Client: The target is a DUF1878 family protein from Peribacillus, with this sequence: MNQEEKIKELEYELFLLKHAFFKLQASMAPNLKSRYYELLSHGFTEQEVSELDRFFMWVYGTKNYPTKEEMRKKMADIKNMEMEELHIASVKKILLAYQADGVFPVIDFILEDFQNVDVNTEK

The starting design is a minibinder of 67 residues: SEDDIGEPFDYADAKTRAILLEVLALEDDDELLAKGERLARENGINVSQMREFVEEVIERRRKRRAA

Modelled complex:
């Protein structure tokens, strides 16, 4: 088996594993708030995670807290998406997962502008 | 250059995060930059990336003060 065929085989195994994991999560831990789960669910690359983490540290350092729309725009820009393609409820879910992991204290302040955002309107 | 030596930033790494939180607690721009560069050097973290990040924070703080 050449390297290209092996890479495709590994990609298919990852696809099966990811979907089996999401089904297990939905069945046994539907309220799980996990940073890595949510990043995986939204297809973040390593560089995109680094840029997002950098942004959170920058907000902490500047105290320039984004509005919910500025946060949505920033996250969409990081993922190379149009803002309309990234629903605000998805943005809040990612922030709640970061909050649950507790690695960036700034998340609590960012989430203050999201209080009226319903995370159950998407998915 | 020596400033390009060190591990790339991992903003969620516990050591890097602790250093950044300590540095970013400073209010004085010159102290912020000097401490950021010193701690990056002492801990094997890329000094050029630390300087770039800290300069972005300083610029934003200056704009806020001017408004």
């Amino acid at each position: 088996m050449n390297q290209e065929e092996k890479i495709k085989e590994l990609e298919y195994e990852l696809f099966l594993l990811k979907h089996a994991f999401f089904k297990l999560q939905a069945s046994m831990a539907p309220n799980l708030k996990s940073r890595y789960y949510e990043l995986l669910s939204h297809g973040f690359t390593e560089q995109e995670v680094s840029e997002l983490d950098r942004f959170f540290m920058w907000v902490y350092g500047t105290k320039n807290y984004p509005t919910k729309e500025e946060m949505r725009k920033k996250m969409a820009d990081i993922k190379n998406m149009e803002m309309e393609e990234l629903h605000i409820a998805s943005v809040k879910k990612i922030l709640l997962a970061y909050q649950a992991d507790g690695v960036f204290p700034v998340i609590d302040f960012i989430l203050e502008d999201f209080q009226n955002v319903d995370v159950n309107t998407e998915k | 250059s020596e400033d390009d030596i060190g591990e790339p930033f991992d903003y969620a790494d516990a050591k890097t995060r602790a250093i950044l939180l300590e540095v970013l607690a400073l209010e004085d721009d010159d102290e912020l930059l000097a401490k950021g560069e010193r701690l990056a050097r002492e801990n094997g973290i890329n000094v050029s990336q630390m300087r770039e990040f800290v300069e972005e924070v300083i610029e934003r703080r200056r704009k806020r003060r001017a408004a």

Where do they meet?

Consultant: The site centers on a target helix carrying D53, R54, M57, W58, Y60, G61 and T62, with loop residues N64, V103 and F104 alongside. The binder covers it with helix 1, helix 3 and the loop before helix 1. The structures and every effect on binding are computational judgments drawn from a predicted interface, and none is a measurement.

Client: We'll compare each variant with the template, meaning the best design so far. What does the binder mutation R17I do?

Consultant: R17, in helix 1, lies against target M57 and V103 and hydrogen bonds to the V103 backbone. The mutation is computed to be unfavorable, and the variant has no reliable predicted placement. Isoleucine is shorter and its side chain cannot donate a hydrogen bond, so arginine's reach and polar tip probably matter.

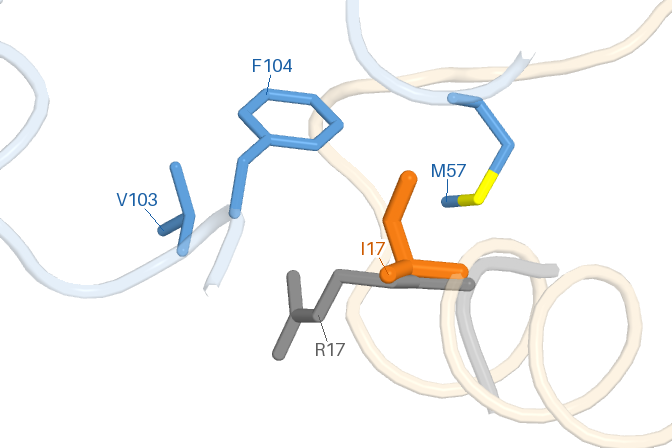
R17I is overlaid on the template's pose near target M57, V103 and F104, with the old side chain gray, the new one orange and target residues blue. The close-ups each come from a single predicted structure, whose polar contacts are dashed; a bond that most other predictions lack is treated as absent in the text.

Client: And L24E, farther along that helix?

Consultant: Binder L24 rests on target M57, Y60 and G61. Glutamate is computed to be unfavorable, leaving the binding arrangement uncertain. A likely cost is pulling a charged group out of water and onto a largely nonpolar patch.

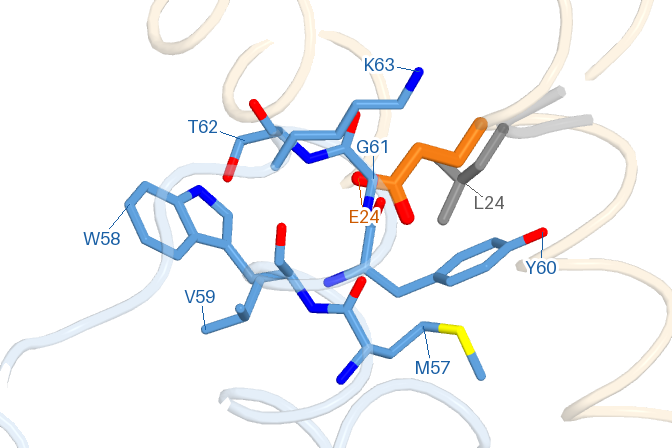
L24E is superimposed on the template's pose beside target M57, Y60 and G61.

Client: What about E27M together with E56V?

Consultant: Binder E27 is a loop residue with no consistent target contact, while E56, in helix 3, forms a salt bridge with target R54. The pair is computed to be unfavorable, and no dependable complex emerges. Valine cannot form that bridge, but the effect cannot be assigned to either mutation alone.

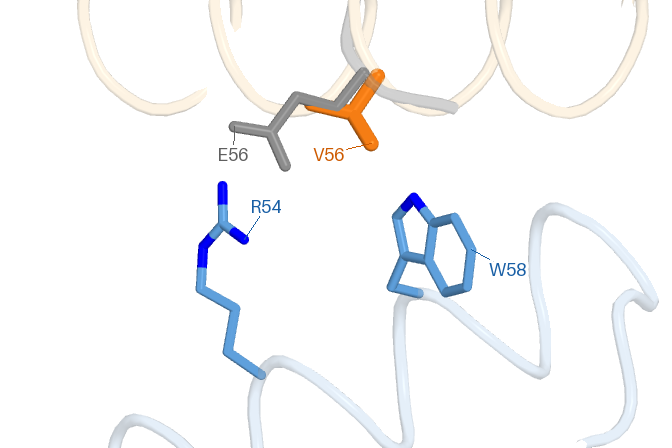
E56V appears on the template's pose with target R54 and W58.

Client: How does R61Q fare?

Consultant: From helix 3, binder R61 hydrogen bonds to the backbone of target G61. The swap is computed to be unfavorable, with the binder's position unresolved. Glutamine can also donate a hydrogen bond, but being shorter and uncharged, it may serve this backbone site less well.

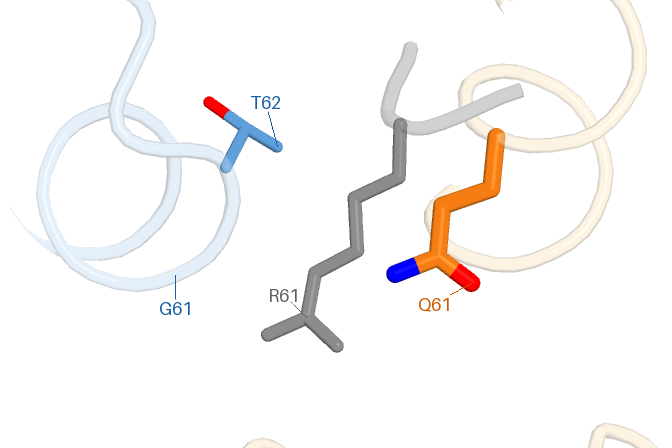
R61Q is shown beside target G61 and T62.

Client: What happens with Y11H?

Consultant: Y11, in the binder's early loop, leans on target D53 and R54 and hydrogen bonds to R54. Histidine there is computed to be unfavorable. The predicted complex is too uncertain to read, though the smaller ring plausibly cannot match tyrosine's combination of packing surface and outlying hydroxyl.

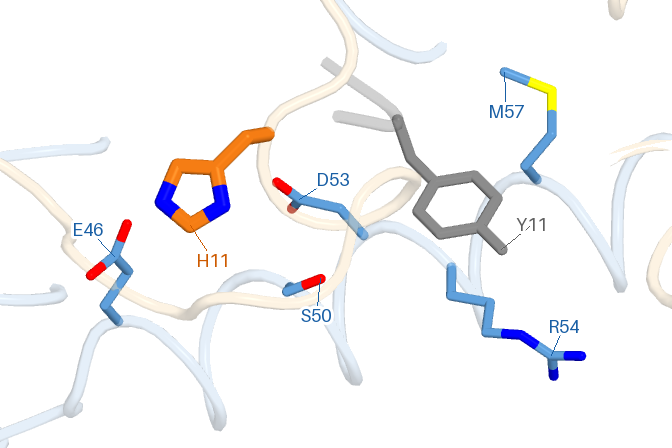
Y11H is laid over the template's pose near target S50, D53, R54 and M57.

Client: Suppose R17S is combined with E56I?

Consultant: Binder R17 contacts target M57 and V103, including the V103 backbone, and binder E56 pairs with target R54. This variant is computed to be unfavorable and lacks a trustworthy placement. Losing arginine could be enough, given R17I, but the two mutations are not separated here.

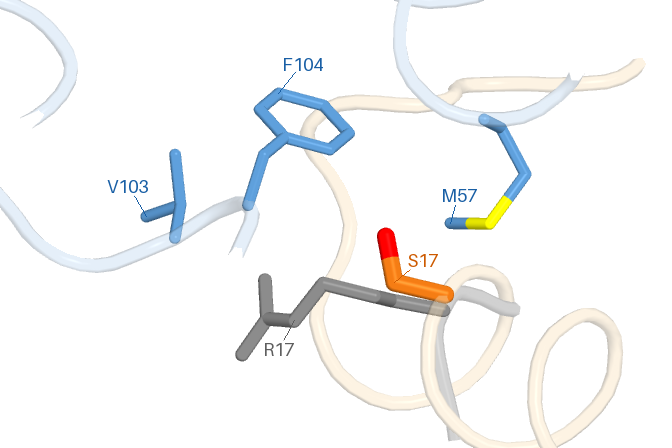
R17S is overlaid on the template's pose with target M57, V103 and F104.

Client: What does F53D do?

Consultant: Binder F53, in helix 3, nestles against target R54, M57 and W58. Aspartate is computed to be unfavorable, with no clear docking geometry. Although a negative charge might seem to suit R54, this patch probably needs nonpolar bulk against the methionine, the tryptophan and the arginine's hydrocarbon stem.

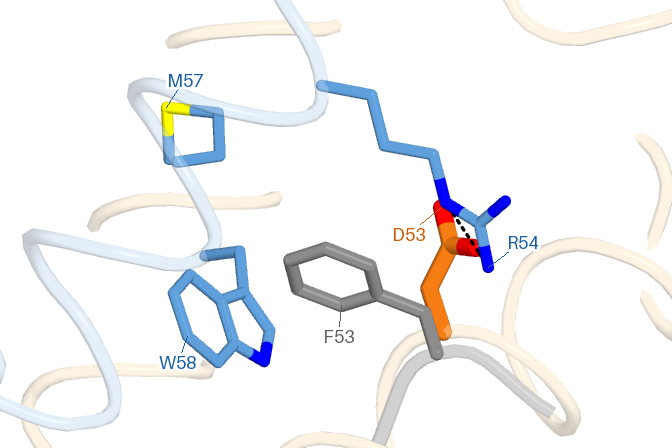
F53D is shown among target R54, M57 and W58.

Client: And F53M, at the same position?

Consultant: This also replaces the ring lying on target R54, M57 and W58. It is computed to be roughly neutral, so the template stays. Methionine retains R54 and M57 but not W58. Elsewhere, the backbone of binder L21 gains a hydrogen bond to target Y60, while binder A12 leaves target F104 and binder R17 loses its bond to target V103. A flexible hydrophobic chain seems an adequate substitute for the ring.

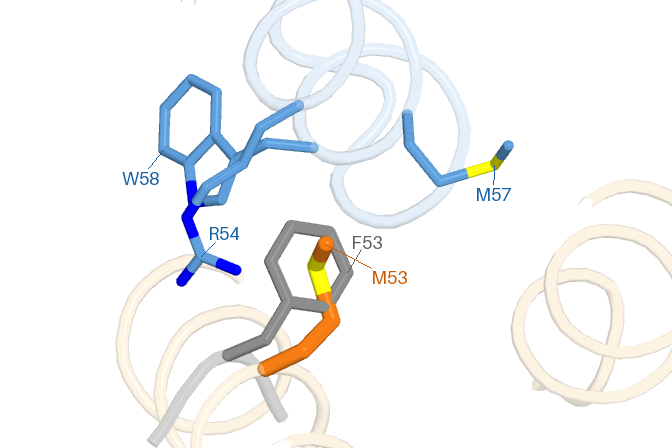
F53M is drawn with target R54, M57 and W58.

Client: How about F53H?

Consultant: Here a different ring takes phenylalanine's place against the same target residues. The result is computed to be unfavorable, and the binder cannot be placed with confidence. Since methionine is tolerated and the more polar histidine is not, hydrophobicity appears to count for more than aromaticity.

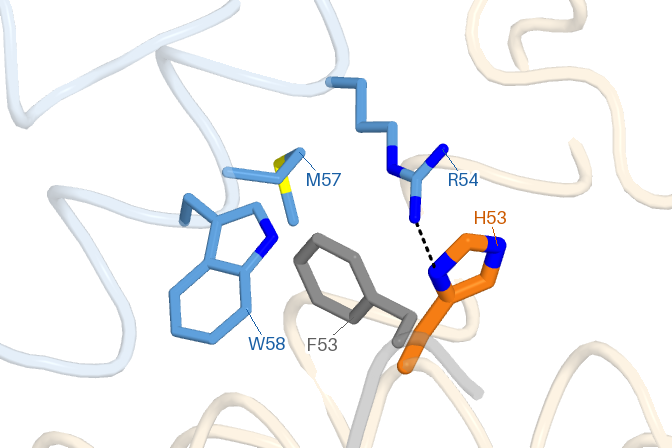
F53H appears next to target R54, M57 and W58.

Client: What does E56W do on its own?

Consultant: Binder E56 supplies the salt bridge to target R54. Tryptophan is computed to make little difference and is not carried forward. It lies against target R54 and W58, and other contacts shift: binder A12 moves from target F104 to V103, binder L24 trades target Y60 for W58, and binder R60 reaches target F55. Binder Y11 loses its hydrogen bond to target R54. The new packing may offset the lost polar interactions.

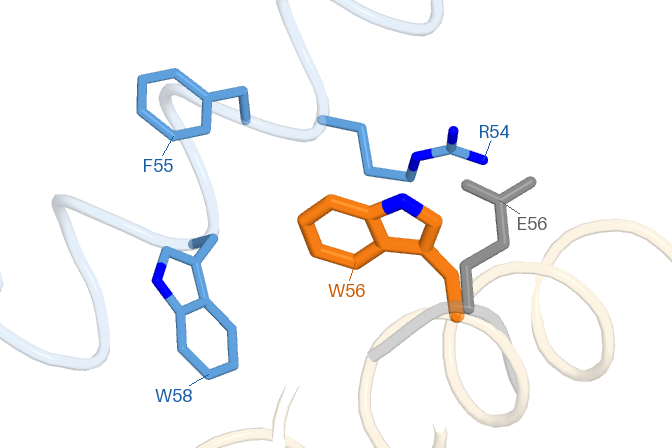
E56W is shown with target R54, F55 and W58, with the template binder laid onto the new pose.

Client: And E56K with R64L?

Consultant: Both sit in binder helix 3, where E56 pairs with target R54 and R64 hydrogen bonds to the backbone of target T62. Together the change is computed to be unfavorable, yielding no reliable complex. Lysine could repel R54, and leucine's side chain cannot make the hydrogen bond, so either or both may contribute.

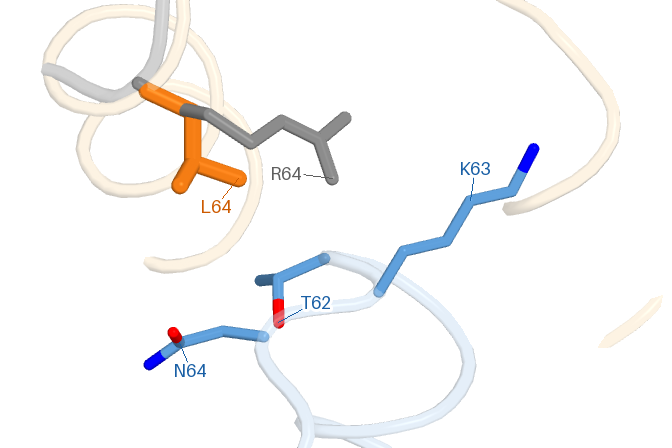
R64L is superimposed on the template's pose near target T62, K63 and N64.

Client: What is the prediction for V57R?

Consultant: Binder V57, in helix 3, fits against target G61 and T62. Arginine is computed to be unfavorable, and its contacts remain uncertain. Because glycine has no side chain, the helices can approach closely here, probably leaving little room for a long, charged residue.

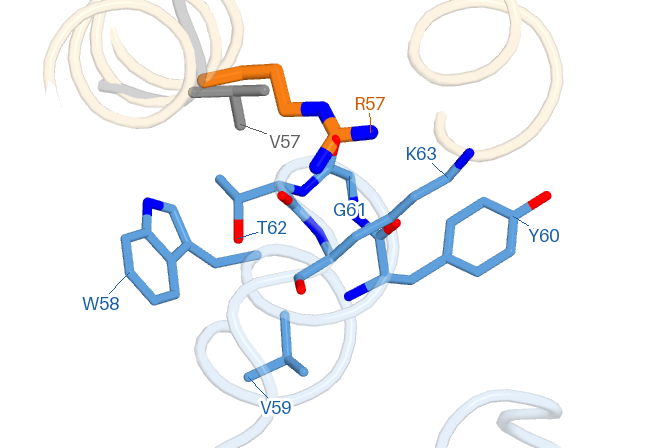
V57R is laid onto the template's pose beside target W58, G61 and T62.

Client: Back in the loop, what about Y11K?

Consultant: The binder's tyrosine covers target D53 and R54, with a hydrogen bond to the latter. Lysine is computed to be unfavorable, without a well-defined bound position. It could in principle pair with D53, but it lacks the ring and may be repelled by R54.

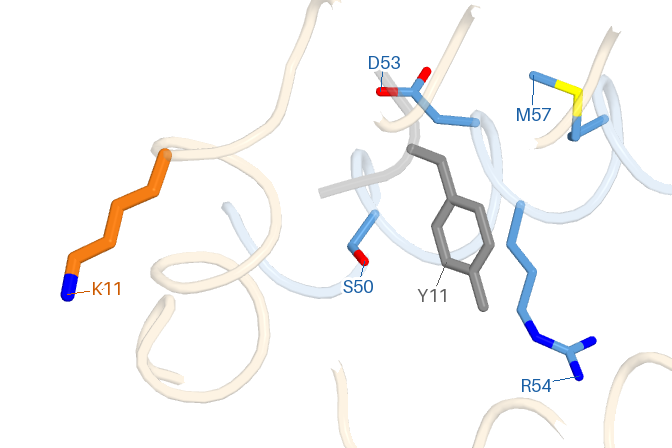
Y11K is overlaid on the template's pose near target S50, D53, R54 and M57.

Client: How does R60G fare?

Consultant: Binder R60, in helix 3, lies across target W58 and T62 and hydrogen bonds to target N64. Glycine is computed to be strongly favorable, and this variant becomes the template. Binder G60 bonds to N64 through its backbone. Nearby, the backbone of binder E56 gains a hydrogen bond to target W58, while binder R61 and R64 settle against target T62 and K63, respectively. Glycine usually costs helix stability, but removing a bulky side chain may let this helix seat more closely.

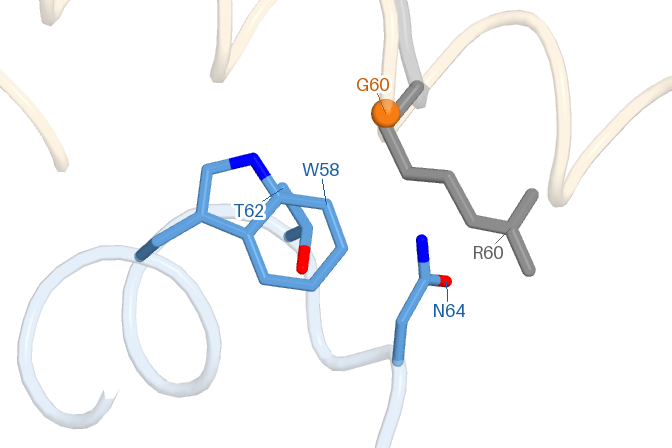
R60G is shown with target W58, T62 and N64.

Client: On that template, what do L21Y and R64H do?

Consultant: At this point binder L21, in helix 1, touches target Y60, and binder R64 rests on target K63 and N64. The combination is computed to be favorable, so both join G60 in the template. Binder Y21 spans target M57 and Y60, and binder H64 both touches and hydrogen bonds to target N64. Binder Y11 also picks up target M57. Broader aromatic packing and the new hydrogen bond could each help, but neither mutation can be credited separately.

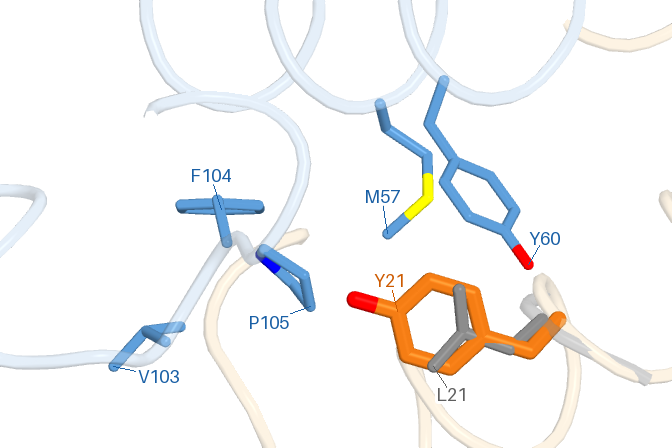
L21Y appears with target M57, Y60, V103, F104 and P105.

Client: What about F9V?

Consultant: F9, in the binder's early loop, only grazes target S50. Valine is computed to be favorable and is kept in the template. It makes the same marginal contact, so the interface contacts do not explain the gain.

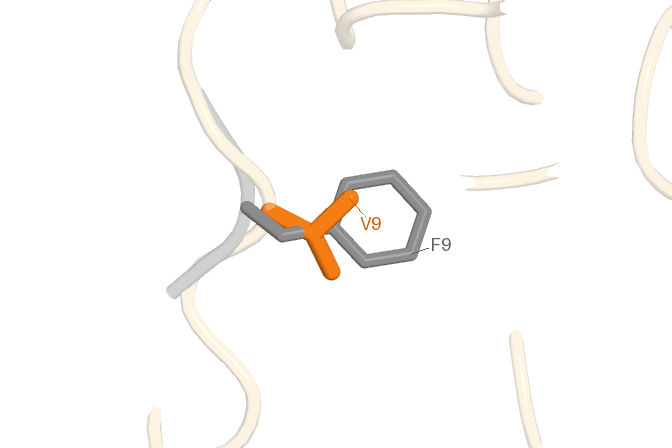
F9V is shown with no target residue near enough to draw.

Client: And R17Y?

Consultant: In the current template, binder R17 lies along target M57, V103 and F104 and hydrogen bonds to the V103 backbone. The replacement is computed to be unfavorable. Tyrosine keeps only M57, giving up the target loop. As with isoleucine, this suggests that arginine's value lies in bridging from the target helix to that loop's backbone.

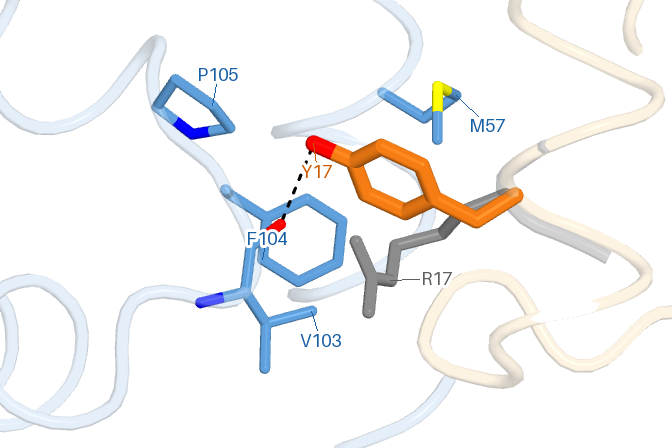
R17Y is drawn beside target M57, V103, F104 and P105.

Client: What happens with Y11E?

Consultant: Binder Y11 now touches target D53, R54 and M57, still hydrogen bonding to R54. Glutamate is computed to be strongly unfavorable and makes no lasting target contact. Binder A12 also loses target F104. The hydrogen bond to the target V103 backbone passes from binder R17 to binder Y21, and R17 ends up near the like charge of target R35. Losing the ring, perhaps with repulsion from target D53, seems to unsettle the interface beyond this loop.

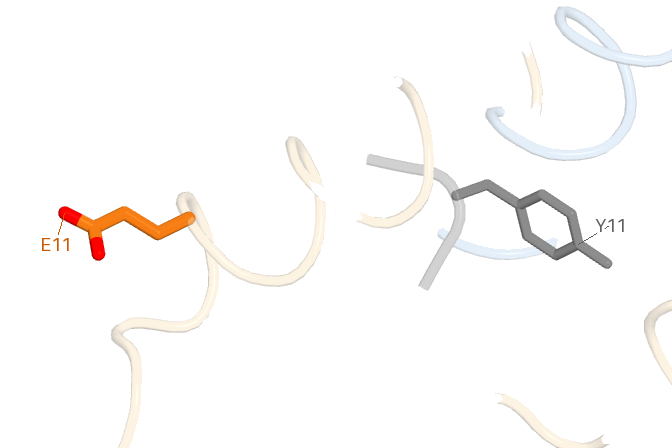
Y11E is shown with the template binder laid onto the new pose and no target residue close enough to draw.

Client: How about V57P with H64I?

Consultant: Binder V57 sits against target G61 and T62, while binder H64 touches and hydrogen bonds to target N64. This pair is computed to be unfavorable by a large margin. Proline contacts target W58 and G61, and isoleucine stays against N64 without the hydrogen bond. Binder Y11 loses target M57, binder A12 loses target F104, and the binder E56 backbone loses its bond to target W58. Proline lacks the amide hydrogen a helix relies on and may distort helix 3, though its share of the loss is not isolated.

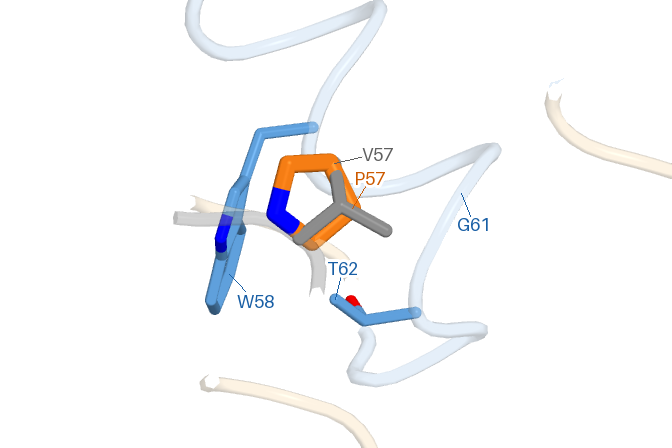
V57P appears with target W58, G61 and T62.

Client: Which design comes out best overall?

Consultant: The one carrying F9V, L21Y, R60G and R64H. Its interface is modelled with confidence, and its predicted binding is far better than that of the start.

Its sequence is: SEDDIGEPVDYADAKTRAILYEVLALEDDDELLAKGERLARENGINVSQMREFVEEVIEGRRKHRAA

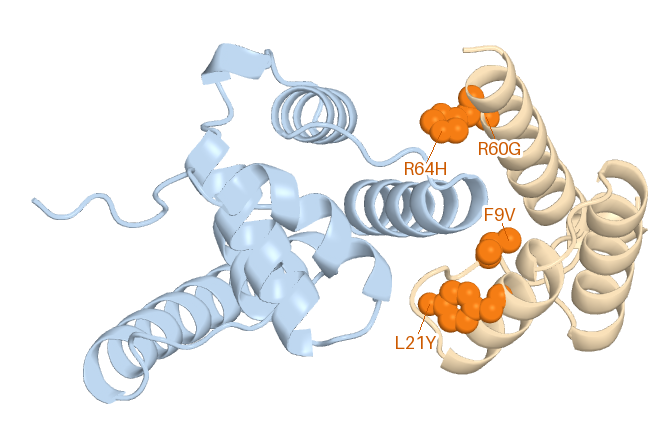
The whole final complex shows the target in pale blue and the binder in pale orange, with side chains that differ from the start as orange spheres.

Client: So what does this target want from a binder?

Consultant: The predictions favor nonpolar packing around target M57, supplied by binder L20, Y21, L24 and F53, with methionine tolerated at 53. Around that core they favor tyrosine at binder position 11 for target D53 and R54, and arginines at binder 17 and 61 to reach the target backbone at V103 and G61. Binder position 56 can meet target R54 with either glutamate's charge or tryptophan's surface.

Where helix 3 passes target G61 through N64, they favor compact residues: valine at binder 57 and especially glycine in place of arginine at 60. Binder Y21 and H64 are supported only as a pair, and V9 is preferred for no evident structural reason. The predictions argue against charged residues at binder 11, 24, 53 and 57, histidine at 11 or 53, and replacing the arginines that reach the target backbone. More tentatively, they also disfavor proline within helix 3.